Designing a minibinder against a DUF1653 domain-containing protein

Our target is a DUF1653 domain-containing protein from the Terrabacteria group.

Target sequence: MQELQIGRVYRHFKGDYYLVEGLAHDSESGVPCVIYRKLYGDGGLWVRPLEMFLSRVDREKYPEVRQEYRFQLQEIASVAHHGE

Starting binder sequence: SKNLSAKERLEILKEIFKITGDIGYFYENMNALIGKVSKEELIKVLEDLKKDLSKIAKSEEQKEIFETIINKQIDYIESLQ

Every structure and outcome here is a computer prediction, with nothing measured in the lab.

We begin with the binder mutant Asp22→Asn + Lys58→Leu. Both sit in loops: Asp22 rests against target Ser78, while Lys58 has no lasting target contact. The modelled interaction gets much weaker. Neither new residue holds onto the target. Losing the aspartate may be the cause, but we cannot separate the mutations.

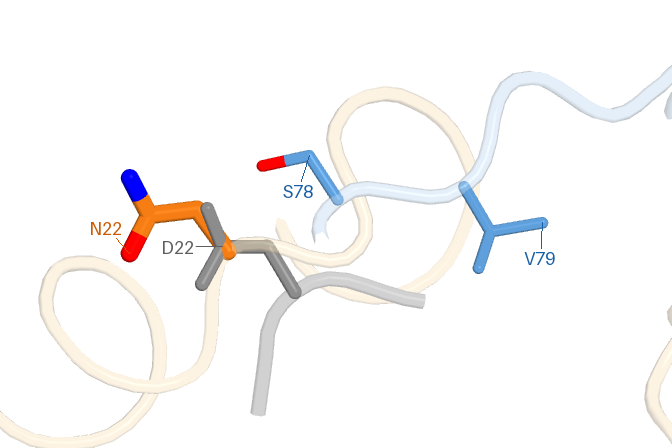
Binder Asp22→Asn near target Ser78 and Val79, with the old side chain gray, the new one orange and target residues blue, as in all close-ups. The close-ups each come from a single predicted structure, whose polar contacts are dashed; the text follows the consensus of the predictions, so the two can differ.

Next is Asp22→Phe + Ile65→Leu. Asp22 touches target Ser78, and Ile65, in helix 4, lies against target Tyr17, Gln74 and Ile76. The modelled interaction weakens. Phe22 finds no partner, Leu65 misses Ile76, and the binder shifts. Either altered shape could be responsible.

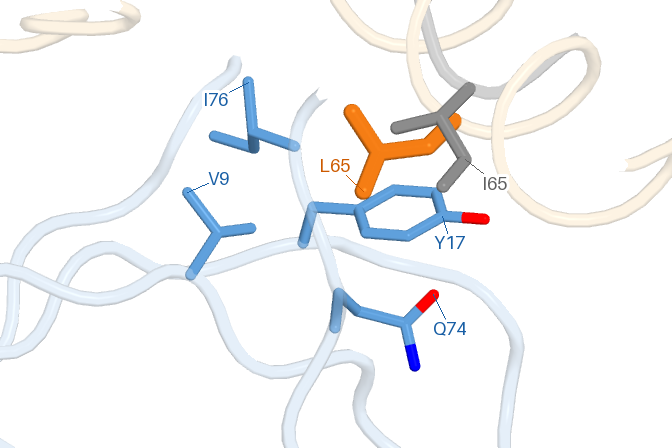
Binder Ile65→Leu with target Val9, Tyr17, Gln74 and Ile76.

Now take Thr68→Phe + Lys72→Tyr, in helix 4. Thr68 touches target Tyr17, while Lys72 forms a salt bridge with target Asp16 and leans on Tyr40. The modelled interaction is far weaker. No reliable binding position emerges, so we can only speculate that the added bulk or lost charge is to blame.

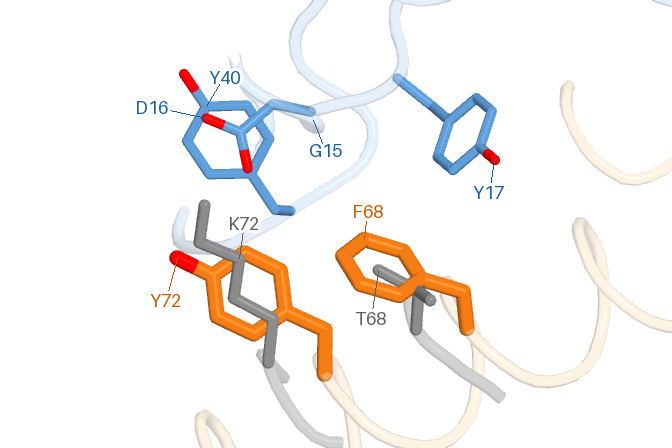
Binder Thr68→Phe + Lys72→Tyr with target Asp16, Tyr17 and Tyr40.

Gly24→Val changes a helix 2 residue that only grazes target Leu19 and Leu39. The modelled interaction gets stronger, and this becomes the baseline. Val24 nestles against target Leu19 and Ser78, probably filling space that glycine leaves empty. Binder Tyr27 and Gln73 also gain hydrogen bonds to the target backbone, though Gln62 loses one.

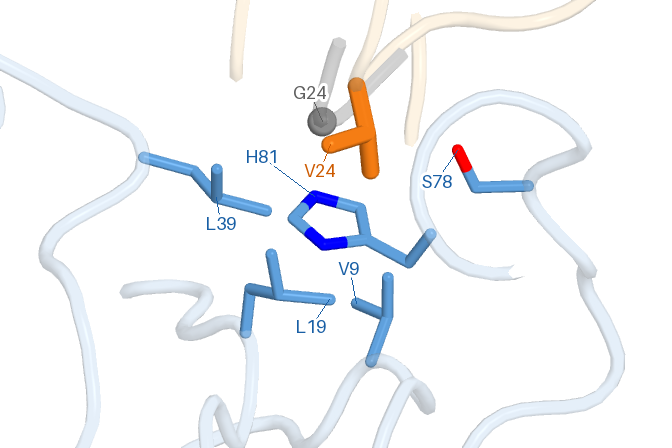
Binder Gly24→Val with target Leu19, Leu39 and Ser78.

On that background comes Asp22→Val + Ile65→Phe. Asp22 now hydrogen-bonds to target Ser78 and the Val79 backbone, and Ile65 still meets target Tyr17, Gln74 and Ile76. The modelled interaction weakens sharply. Val22 cannot make those bonds, Phe65 trades Gln74 for target Val9 and Leu39, and the binder shifts. The ring's new contacts may come at the expense of the overall fit.

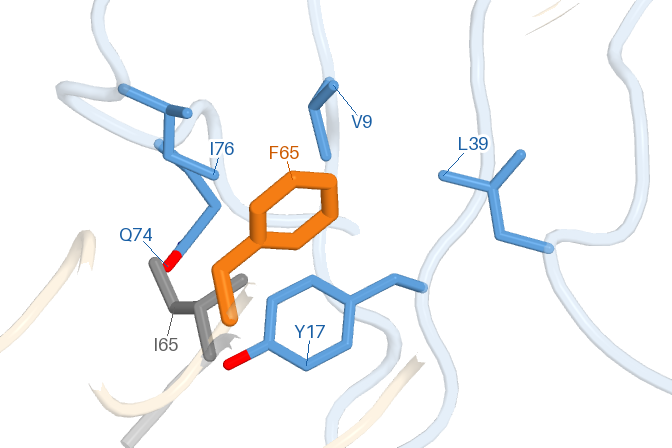
Binder Ile65→Phe with target Val9, Tyr17, Leu39 and Ile76.

Consider Tyr27→Leu, in helix 2. The tyrosine lies across target Leu39, Tyr40 and Gly43, hydrogen-bonding to the backbone of Tyr40, Gly41 and Gly43. The modelled interaction is essentially unchanged, so the baseline stays. Leu27 touches only Leu39, which suggests that those hydrogen bonds are dispensable when a hydrophobic side chain sits here.

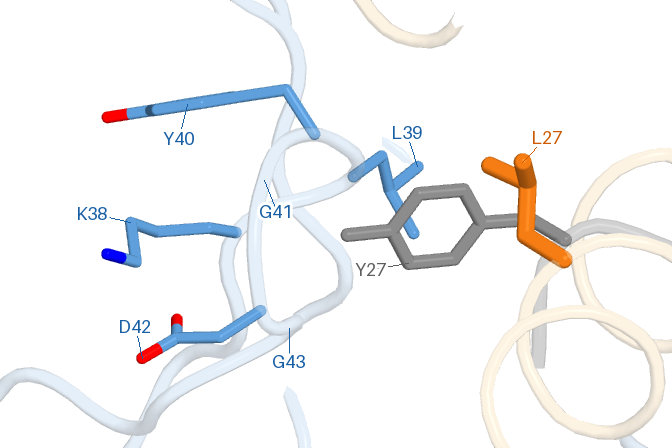
Binder Tyr27→Leu beside the target segment from Lys38 to Gly43.

Ile69→Ser alters a helix 4 residue that sits against target Tyr17 and Leu39. The result is a much weaker modelled interaction. Ser69 hydrogen-bonds to the Leu39 backbone, but the binder moves and its Val24 leaves target Leu19. A small polar group apparently cannot replace isoleucine's hydrophobic bulk.

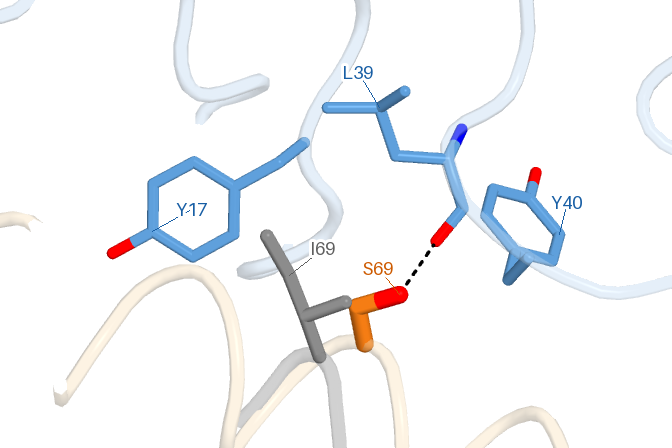
Binder Ile69→Ser with target Tyr17, Leu39 and Tyr40.

We turn to Glu28→Met + Thr68→Ser. Glu28, in helix 2, is close to the similarly charged target Glu21, and Thr68 touches target Tyr17. The modelled interaction holds about level, and we keep the baseline. Met28 lies along target Arg37, while Ser68 just brushes Gly15 and Tyr17. Relieved repulsion might offset the looser contact, or both mutations might matter little.

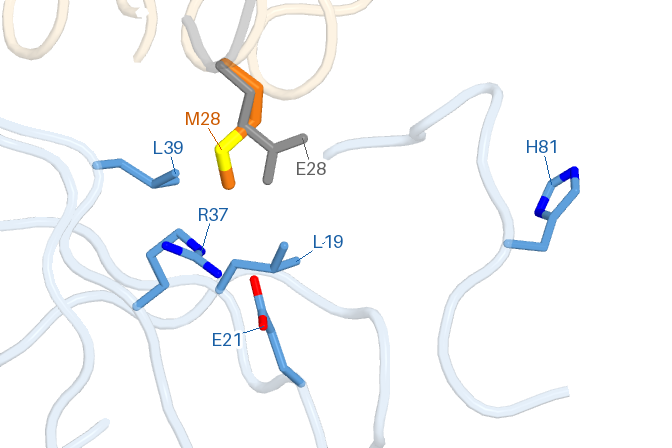
Binder Glu28→Met with target Leu19, Glu21 and Arg37.

With Gln62→Glu, we change a helix 4 residue touching target Ile76. The modelled interaction stays much the same, as does our baseline. Glu62 keeps that contact and hydrogen-bonds to the target Ala77 backbone, perhaps too exposed a bond to add much.

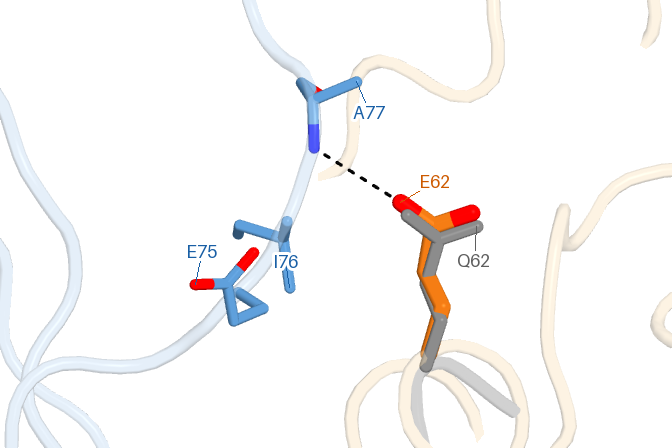
Binder Gln62→Glu with target Glu75, Ile76 and Ala77.

Tyr27→Arg returns us to the tyrosine that covers the target's Leu39 to Gly43 loop and bonds to its backbone. This time the modelled interaction gets weaker. Arg27 touches Leu39 and Tyr40 and makes backbone hydrogen bonds of its own, but binder Asn31 and Gln73 lose theirs to target Gly41. A charged side chain may suit this uncharged patch poorly.

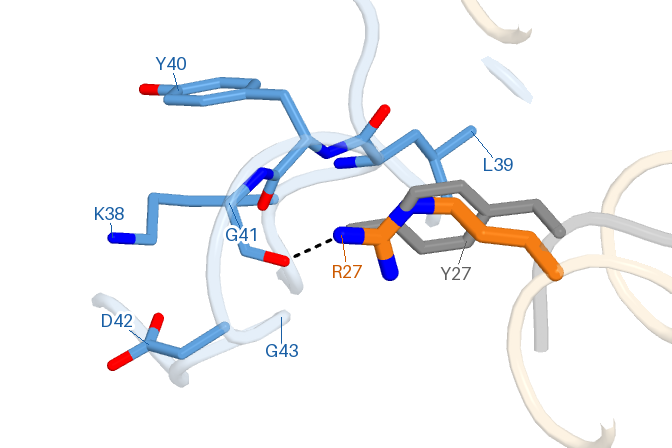
Binder Tyr27→Arg with target Leu39, Tyr40, Gly41 and Gly43.

What about Ile65→Glu, where isoleucine meets target Tyr17, Gln74 and Ile76? The modelled interaction becomes far weaker. Glu65 touches the very same residues, so the contacts alone don't explain this. Burying a charge against largely hydrophobic neighbours is the likely cost.

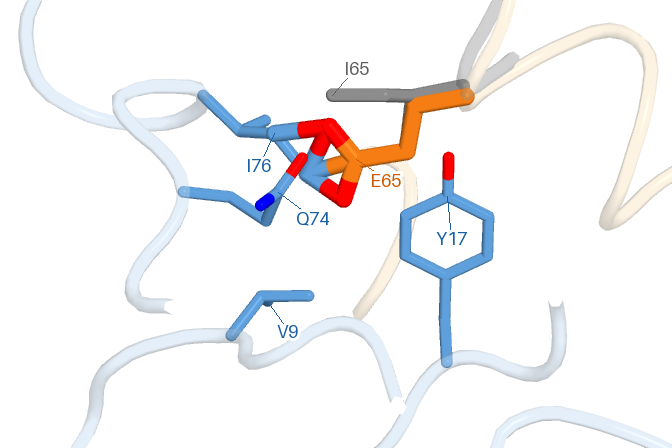
Binder Ile65→Glu with target Tyr17, Gln74 and Ile76.

Further along helix 4 we have Tyr76→Glu. The binder's tyrosine rests on target Gly41 and Asp42. We get a weaker modelled interaction. Glu76 keeps only Gly41, and binder Ile69 loses target Leu39. Glutamate lacks the ring's broad face and is probably repelled by Asp42.

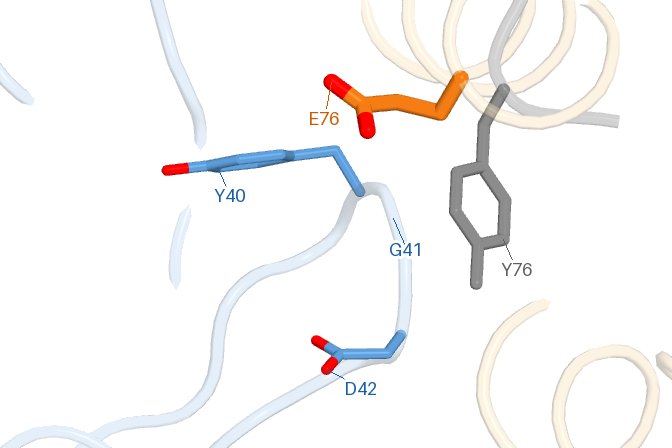
Binder Tyr76→Glu with target Tyr40, Gly41 and Asp42.

Then comes Asp22→Trp + Ile69→Val. Asp22 hydrogen-bonds to target Ser78 and Val79, and Ile69 spans target Tyr17 and Leu39. The modelled interaction loses strength. Trp22 leans on Val79 without those bonds, and the shorter Val69 reaches only Tyr17. Either loss could account for the decline.

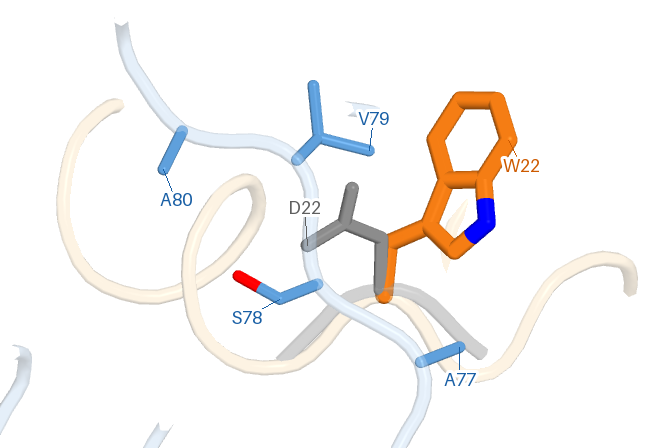
Binder Asp22→Trp with target Ser78, Val79 and Ala80.

Tyr27→His puts a different ring where tyrosine contacts target Leu39, Tyr40 and Gly43 and bonds to the loop's backbone. The modelled interaction is weaker. His27 retains Leu39, Tyr40 and a bond to the Tyr40 backbone. Since leucine is tolerated with fewer contacts, histidine's polarity looks the likelier problem.

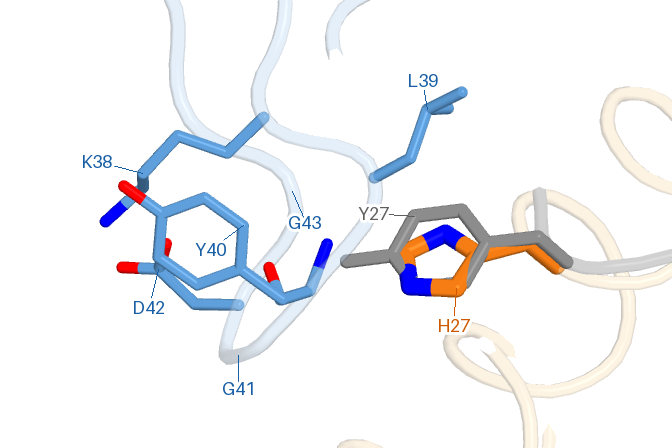
Binder Tyr27→His with target Leu39, Tyr40 and Gly43.

Lys18→Ser, in helix 1, replaces a residue with no persistent target contact. There is no real change in the modelled interaction, and the baseline stands. Ser18 makes no contact either, as we would expect outside the interface.

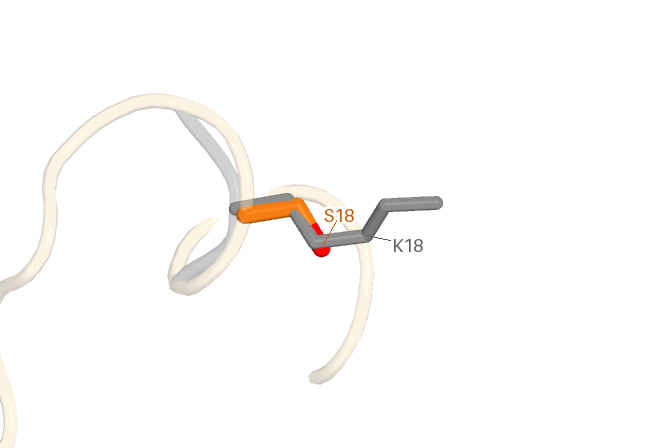
Binder Lys18→Ser, with no target residue near enough to draw.

Now we combine Tyr27→Phe + Glu28→Leu. Tyr27 covers and hydrogen-bonds to the loop following target Leu39, while Glu28 lies near target Glu21. The modelled interaction strengthens, giving us a new baseline. Phe27 keeps target Leu39, Tyr40 and Gly43 without the bonds, Leu28 lightly touches Leu19, Arg37 and Ala80, and binder Gln73 settles against target Tyr40 and Gly41. A more hydrophobic face with less repulsion plausibly helps, though neither mutation can be credited alone.

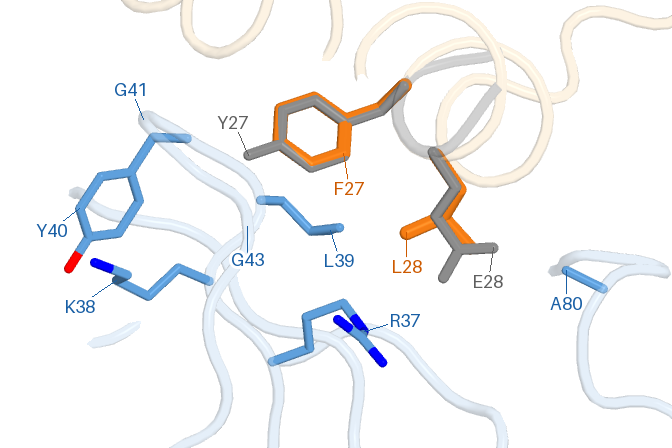
Binder Tyr27→Phe + Glu28→Leu with target Arg37, Leu39, Tyr40, Gly43 and Ala80.

From there we try Phe27→Gln + Leu28→Tyr. Phe27 lies on target Leu39, Tyr40 and Gly43, and Leu28 skims Leu19, Arg37 and Ala80. The modelled interaction gets much weaker. Gln27 retains only Leu39, Tyr28 rests against Arg37, and binder Gln73 no longer lies against target Tyr40 and Gly41. This fits a dislike of polar replacements at 27, although the bulkier Tyr28 may contribute.

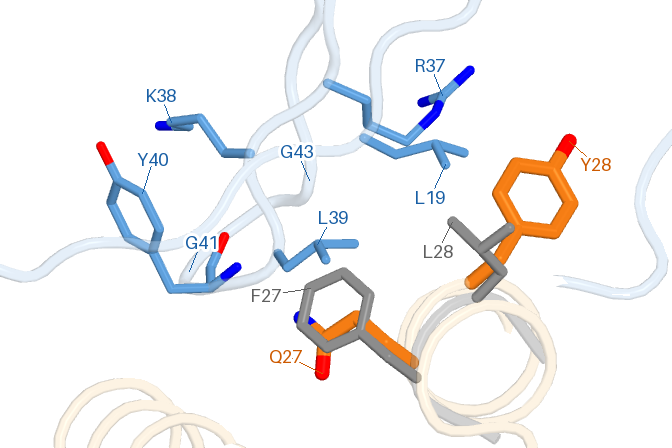
Binder Phe27→Gln + Leu28→Tyr with target Leu19, Arg37, Leu39 and Tyr40.

Asn31→Gln lengthens a helix 2 residue that hydrogen-bonds to the target Gly41 backbone. The modelled interaction hardly moves, and the mutation is not kept. Gln31 makes the same bond, so either amide seems to serve.

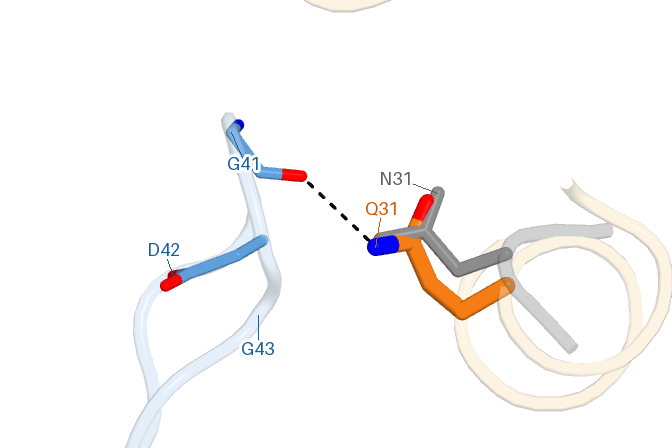
Binder Asn31→Gln with target Gly41, Asp42 and Gly43.

Our best design therefore carries Gly24→Val + Tyr27→Phe + Glu28→Leu. Its interface is confidently predicted, and its modelled interaction is far stronger than that of the starting binder.

Final binder sequence: SKNLSAKERLEILKEIFKITGDIVYFFLNMNALIGKVSKEELIKVLEDLKKDLSKIAKSEEQKEIFETIINKQIDYIESLQ

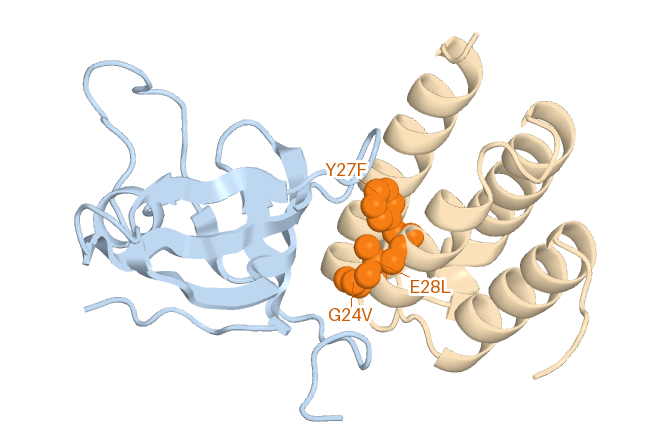
The final complex, with the target pale blue, the binder pale orange and side chains that differ from the start as orange spheres.

So what does this target want? The predictions favor a hydrophobic binder face across target Tyr17, Leu19, Leu39 and Ile76. That means valine at binder position 24, isoleucines at 65 and 69, and a hydrophobic side chain at 27, best as phenylalanine paired with Leu28. They also favor the binder's Tyr76 ring over target Gly41 and Asp42.

Around that core, the preferred model keeps binder Asp22 bonded to target Ser78 and Val79, Lys72 paired with target Asp16, and amides at 31 and 73 bonded to the target Gly41 backbone. The case for Asp22 and Lys72 rests on double mutants, and Gln73 is untested.

The predictions argue against glutamate at binder positions 65 and 76, serine at 69, arginine or histidine at 27, and aromatics at 68 and 72 together. Above all, they favor a well-fitted hydrophobic side chain in the core over an extra hydrogen bond.